Interviewer: Which surface of the target does this minibinder cover?

Designer: A helical patch with exposed hydrophobic side chains, a short strand, and neighboring loops rich in acidic residues. The target is a bacterial polymerase beta nucleotidyltransferase domain-containing protein. Every structure here is predicted, and every verdict on binding is computed from those structures, not measured.

Interviewer: The target sequence is: MATVPDPVNYSVQRFLAALRQRVQTAYLYGSQVRGTATEWSDIDVAVVSLDFSADLFEERLRLMRLAAQIDDRIEPHPFTPEDFNDTDPLVSEIRRTGVRIA

The 87-residue binder starts as: KKFKYYFIPDINKLKGNKAFKKLMKKLDKLNDDEIIEEVEEIAANPENEGVVEEKEVEVDEEEEKRDRKIQAKRIKRKVKKLKLENQ

Each mutant is compared with the parent, the best design so far. What does p.Glu63Gln do?

Designer: Glu63, in the binder's fourth helix, forms a salt bridge with target Arg65. The replacement is favored by the calculation and becomes the parent. Gln63 still rests against Arg65, and binder Phe7 gains target Leu61. The lost bridge may be dispensable because binder Asp67 also pairs with that arginine.

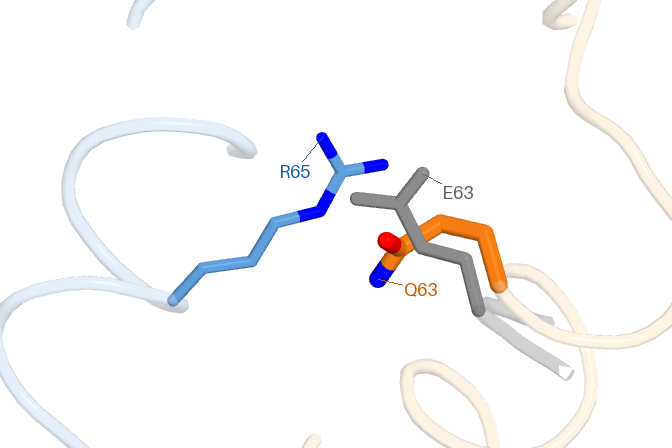
Replacement p.Glu63Gln beside target Arg65, with the old side chain gray, the new one orange and target residues blue. Here and below, any dashes link polar atoms that lie close in one sampled model; the description keeps to bonds found in a majority of the models.

Interviewer: And p.Glu53Asn?

Designer: Glu53, on the second strand, lies against target Phe57. This mutant underperforms in silico. Asn53 has no lasting contact, and binder Phe7 loses target Arg60, Leu61 and Met64, suggesting that position 53 helps seat the strands.

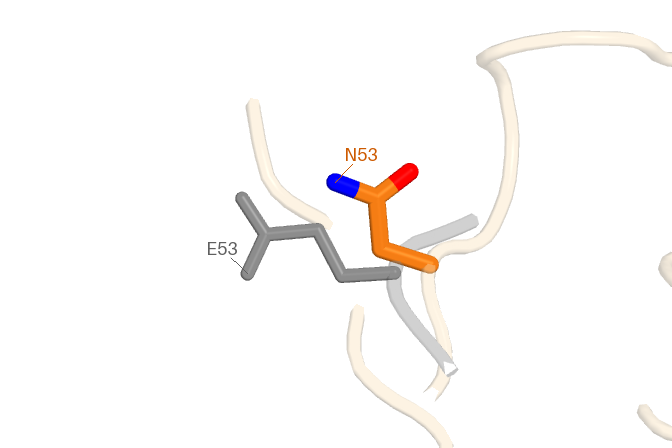
Replacement p.Glu53Asn, with the old binder overlaid on the new pose.

Interviewer: What about p.Ile70Val?

Designer: Ile70, in the fourth helix, nestles against target Met64, Arg65 and Ala68. The modelled interface deteriorates sharply. Valine, one carbon smaller, reaches only Ala68, so it probably underfills this spot.

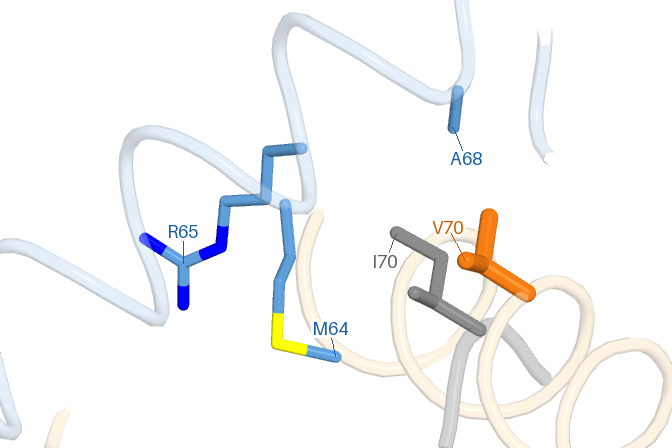
Replacement p.Ile70Val with target Met64, Arg65 and Ala68.

Interviewer: How does p.Arg77Ile fare?

Designer: Further along that helix, Arg77 hydrogen-bonds to the backbone of target Trp40 and Ser41, pairs with Asp42 and touches Arg73. The calculation strongly disfavors the replacement. Isoleucine leans on target Asp72 and Arg73 but cannot make those polar bonds, which likely anchor the helix.

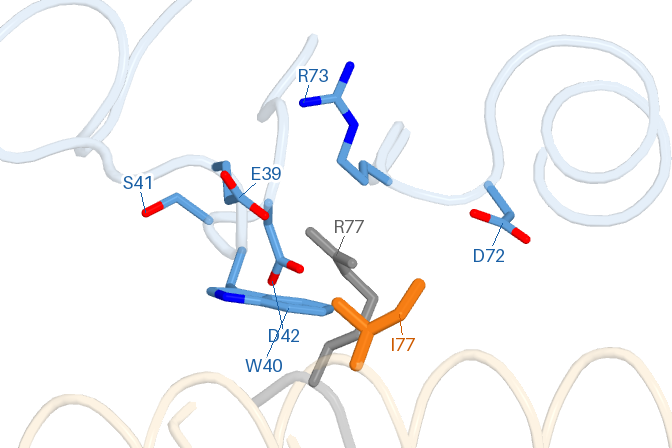
Replacement p.Arg77Ile with target Trp40, Ser41, Asp42, Asp72 and Arg73.

Interviewer: And p.Asp67Glu?

Designer: Asp67, also in the fourth helix, bridges to target Arg65. Glutamate is predicted to destabilize the complex greatly, and the binder cannot be placed reliably. Since the charge is unchanged, the extra length may spoil the pairing geometry.

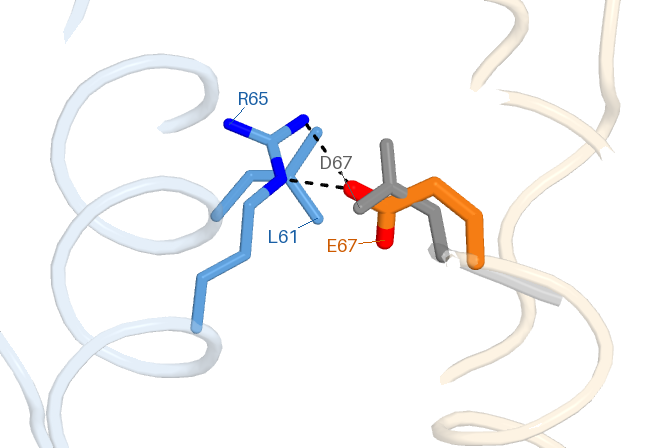
Replacement p.Asp67Glu with target Leu61 and Arg65.

Interviewer: What happens with p.Glu53Asp/p.Val57Asp/p.Lys78Tyr?

Designer: Binder Glu53 and Val57 touch target Phe57, while Lys78, in the fourth helix, pairs with target Asp42 and Glu75. The combination underperforms in silico. Asp53 keeps its contact, Asp57 pairs with target Arg65 but sits near Glu58, and Tyr78 finds no stable partner. Repulsion between acids and the lost lysine bridges could both contribute.

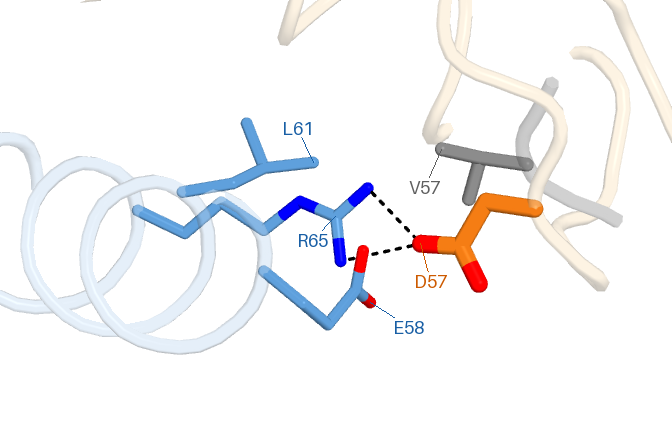
Replacement p.Val57Asp with target Glu58, Leu61 and Arg65, the old binder overlaid on the new pose.

Interviewer: And p.Tyr5Trp?

Designer: Tyr5, on the first strand, covers target Phe57 and Leu61. The modelled interface deteriorates. Tryptophan meets Leu61 and Met64, while binder Phe7 loses both of those and target Arg60. The larger ring may crowd its neighbor.

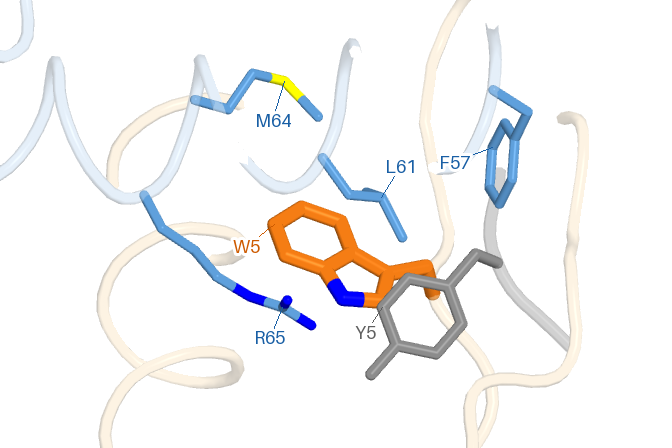
Replacement p.Tyr5Trp with target Phe57, Leu61, Met64 and Arg65.

Interviewer: What of p.Phe7Leu/p.Arg74Gly/p.Lys81Arg?

Designer: Phe7 spans target Phe57, Arg60, Leu61 and Met64. In the fourth helix, Arg74 touches target Met64, hydrogen-bonds to the Ile74 backbone and pairs with Glu75. Binder Lys81 only grazes target Ser31, Trp40 and Ser41. This mutant is disfavored by the calculation. Leucine keeps just Phe57 and Met64, and glycine holds nothing. Arg81 gains bridges to target Asp42 and Asp44, apparently too little compensation.

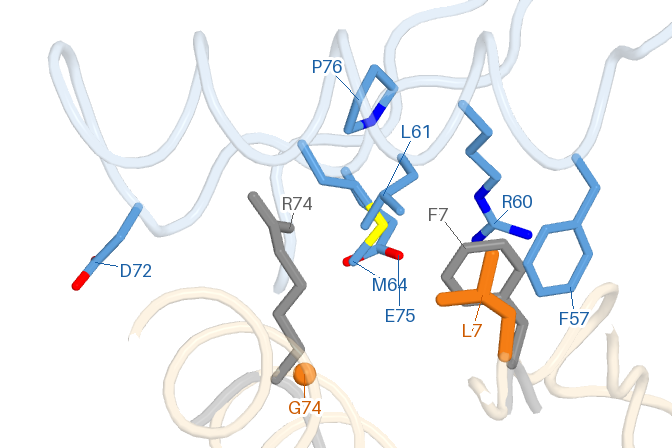
Replacements p.Phe7Leu/p.Arg74Gly with target Phe57, Arg60, Leu61, Met64 and Glu75.

Interviewer: And p.Tyr6Thr/p.Lys78Arg/p.Leu84Arg?

Designer: Tyr6, on the first strand, brushes target Phe57. Lys78 pairs with target Asp42 and Glu75, and Leu84, late in the fourth helix, rests on target Trp40. The mutant underperforms badly in silico. Thr6 loses contact, and binder Val57 leaves Phe57. Both arginines keep the old partners, but Arg78 approaches target Arg60. That repulsion may matter, though no replacement is isolated.

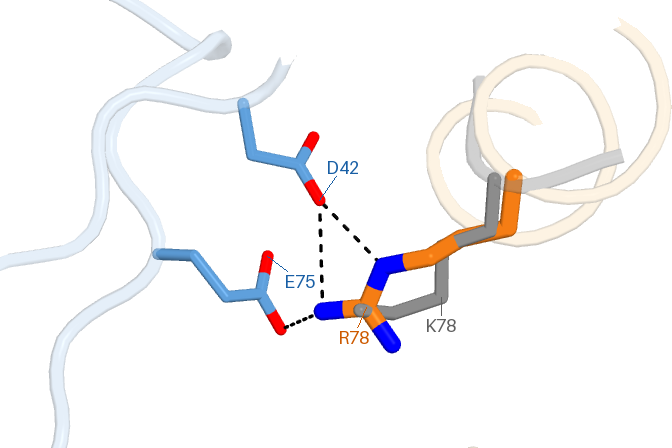
Replacement p.Lys78Arg with target Asp42 and Glu75.

Interviewer: How about p.Glu53Val/p.Arg74Glu/p.Lys80Pro?

Designer: Glu53 touches target Phe57, Arg74 engages target Met64, Ile74 and Glu75, and Lys80 lies on target Trp40. The modelled interface deteriorates severely, and the binder shifts. Val53 and Pro80 lose their contacts, while Glu74 pairs with target Arg60 but faces Glu75. Charge repulsion and a proline within the helix are both plausible causes.

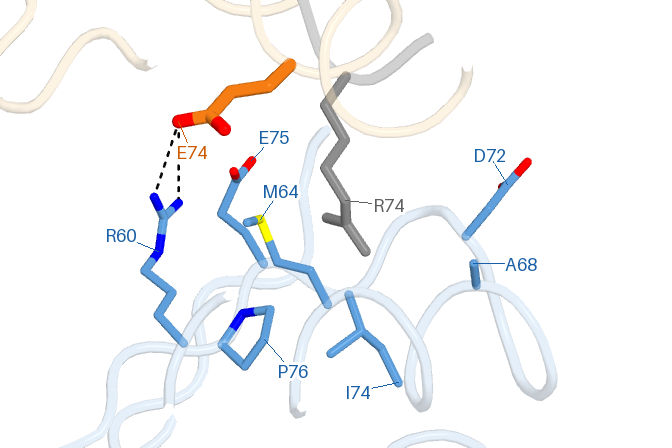
Replacement p.Arg74Glu with target Arg60, Met64, Ile74 and Glu75.

Interviewer: What does p.Glu53Tyr do?

Designer: It puts a ring where glutamate meets target Phe57. The calculation disfavors it. Tyrosine only skims Phe57, and binder Phe7 loses target Arg60 and Leu61, so the added bulk seems to unsettle nearby packing.

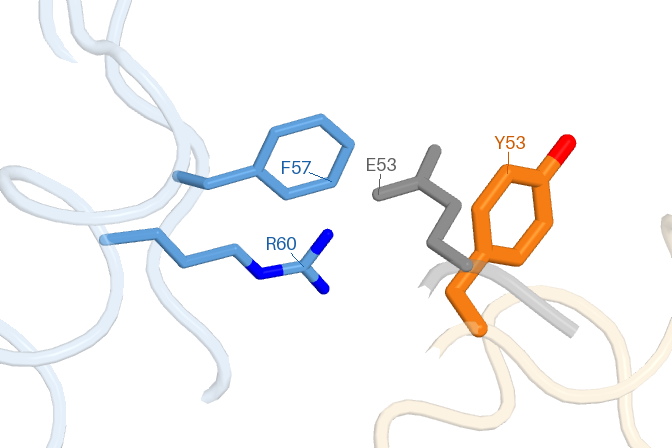
Replacement p.Glu53Tyr with target Phe57 and Arg60.

Interviewer: And p.Phe7Ala/p.Glu53Tyr/p.Gln63Phe?

Designer: Phe7 covers the hydrophobic patch, Glu53 meets target Phe57, and Gln63 meets target Arg65. Together the replacements are predicted to destabilize the complex greatly, and no dependable pose emerges. This is worse than p.Glu53Tyr alone, perhaps through losing the Phe7 ring, though Phe63 could contribute.

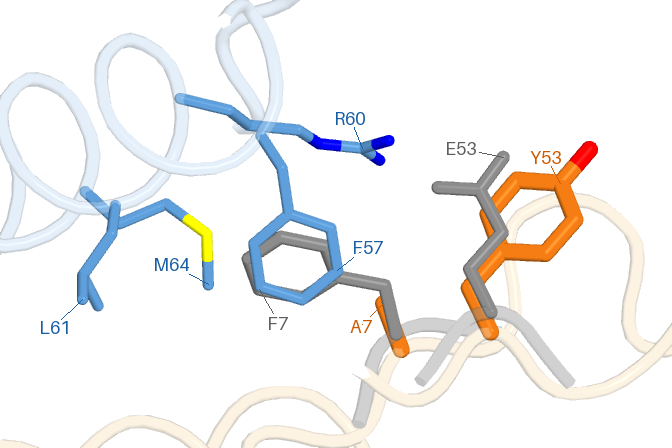
Replacements p.Phe7Ala/p.Glu53Tyr overlaid on the parent's pose, with target Phe57, Arg60, Leu61 and Met64.

Interviewer: What about p.Glu53Met/p.Lys55Arg/p.Lys80Arg?

Designer: Glu53 and its strand neighbor Lys55 touch target Phe57, Lys55 also pairs with target Asp55, and Lys80 touches target Trp40. The mutant underperforms in silico. Arg55 keeps both partners, but Met53 and Arg80 disengage. Binder Tyr5 and Phe7 also lose some packing, which may add to the cost.

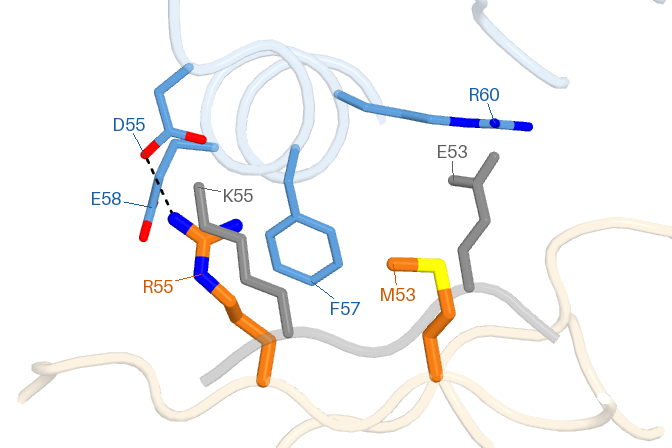
Replacements p.Glu53Met/p.Lys55Arg with target Asp55, Phe57, Glu58 and Arg60.

Interviewer: And p.Glu53Gln?

Designer: The side chain against target Phe57 keeps its size and loses its charge. The modelled interface deteriorates. Glutamine hardly reaches that ring, and binder Tyr5 and Val57 come off it. The charge seems to matter, although no salt bridge explains why.

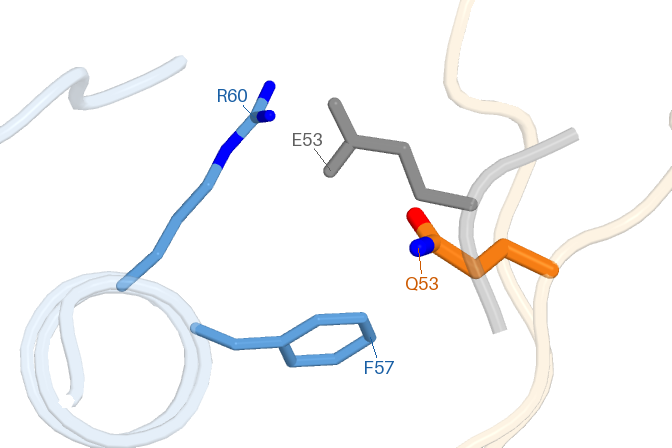
Replacement p.Glu53Gln with target Phe57 and Arg60.

Interviewer: How does p.Glu54Lys fare?

Designer: Glu54, on the second strand, only grazes target Phe57. The charge reversal is disfavored by the calculation. Lysine is equally peripheral, and binder Val57 loses Phe57. The strand may shift, but the contacts explain little.

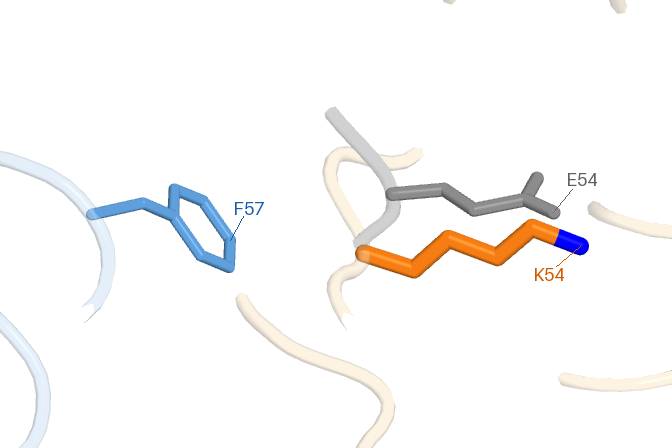
Replacement p.Glu54Lys with target Phe57.

Interviewer: And p.Arg74Thr?

Designer: Arg74 holds target Met64, the Ile74 backbone and Glu75. Threonine underperforms by a wide margin in silico. Only the Met64 contact survives, which suggests that the hydrogen bond and salt bridge supply much of the arginine's value.

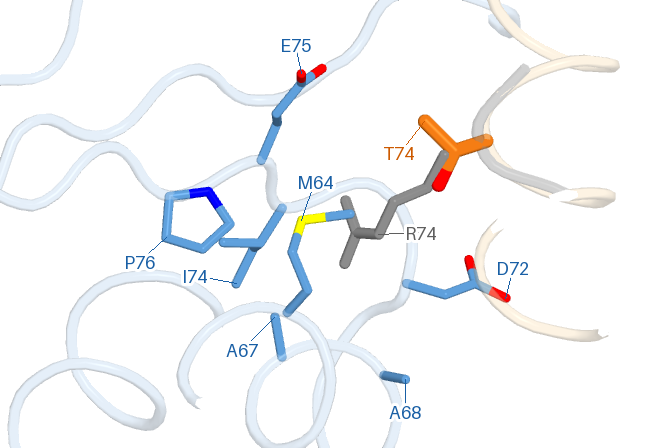
Replacement p.Arg74Thr with target Met64, Ile74 and Glu75.

Interviewer: What happens with p.Asp67Arg?

Designer: Asp67 pairs with target Arg65. The replacement is heavily disfavored by the calculation, leaving the binder's placement uncertain. Two arginines might repel, but glutamate also fares badly, so losing a precisely fitted bridge is the likelier common cause.

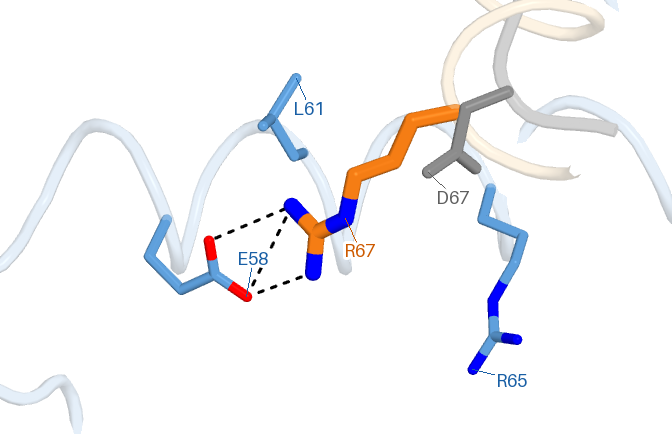
Replacement p.Asp67Arg with target Glu58, Leu61 and Arg65.

Interviewer: And p.Gly16Lys/p.Asn17Ser/p.Ile36Leu?

Designer: Gly16 and Asn17 sit in a binder loop and Ile36 in the third helix, none in lasting contact with the target. The mutant outperforms the parent in silico and takes its place. The new residues also stay off the target, yet binder Lys55 gains a bridge to target Glu58, and binder Lys81 settles on target Trp40. The effect is presumably indirect, and no single replacement can be credited.

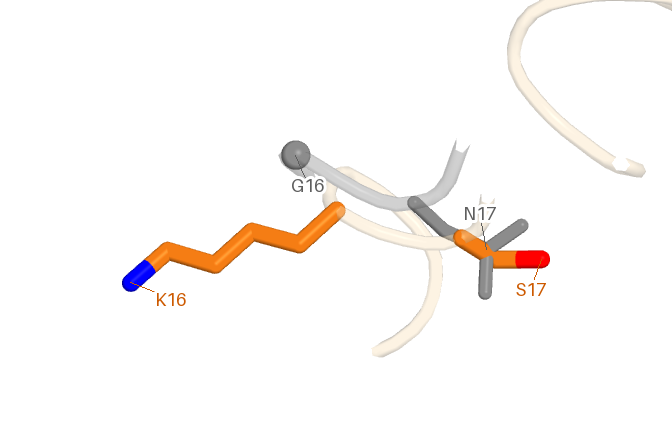
Replacements p.Gly16Lys/p.Asn17Ser, with no target residue close enough to draw.

Interviewer: What about p.Asp67Asn?

Designer: Asp67 still pairs with target Arg65 in this parent. The modelled interface deteriorates drastically, with no trustworthy pose. Asparagine is similar in size but neutral, so this position appears to need both the charge and the short reach.

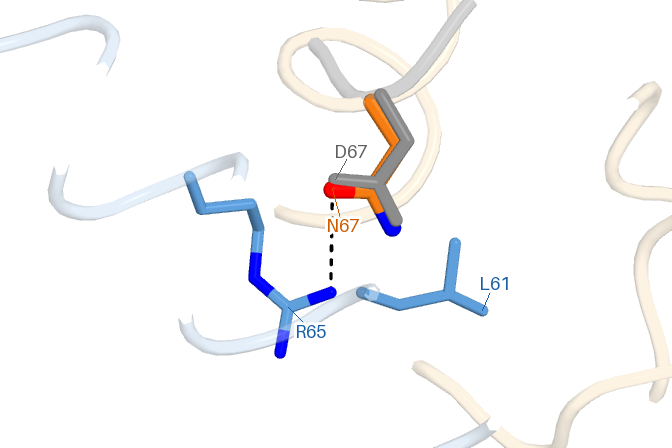
Replacement p.Asp67Asn with target Leu61 and Arg65.

Interviewer: Which design comes out best overall?

Designer: The one carrying p.Gly16Lys/p.Asn17Ser/p.Ile36Leu/p.Glu63Gln. It far outperforms the starting design in silico, and its interface is predicted with confidence.

Its sequence is: KKFKYYFIPDINKLKKSKAFKKLMKKLDKLNDDEILEEVEEIAANPENEGVVEEKEVEVDEEQEKRDRKIQAKRIKRKVKKLKLENQ

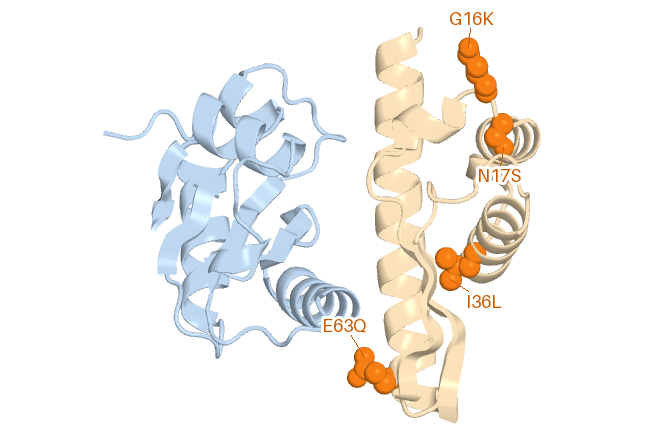
The whole final complex, with the target pale blue, the binder pale orange and side chains that differ from the start as orange spheres.

Interviewer: So what does this target want from a binder?

Designer: The predictions favor a helix with closely matched side chains. Aspartate at binder position 67 pairs with target Arg65, and isoleucine at 70 fills the space beside target Ala68. Arginines at 74 and 77 reach the target's backbone and its acids, Glu75 and Asp42 respectively. Lysine at 78 bridges both acids, though its contribution is never isolated. At 63, neutral glutamine is preferred to glutamate.

On the binder's strands, the predictions favor Tyr5 and Phe7 over the patch around target Phe57, with Glu53 and Val57 alongside and Lys55 facing target Asp55 and Glu58. Replacements away from the interface can help too.

They argue against lengthening, neutralizing or reversing the charge of binder Asp67, trimming Ile70, or giving up either anchoring arginine, all of which carry large predicted costs. Enlarging Tyr5, exchanging Glu53 for a neutral residue and reversing the charge of Glu54 are also disfavored, though less severely.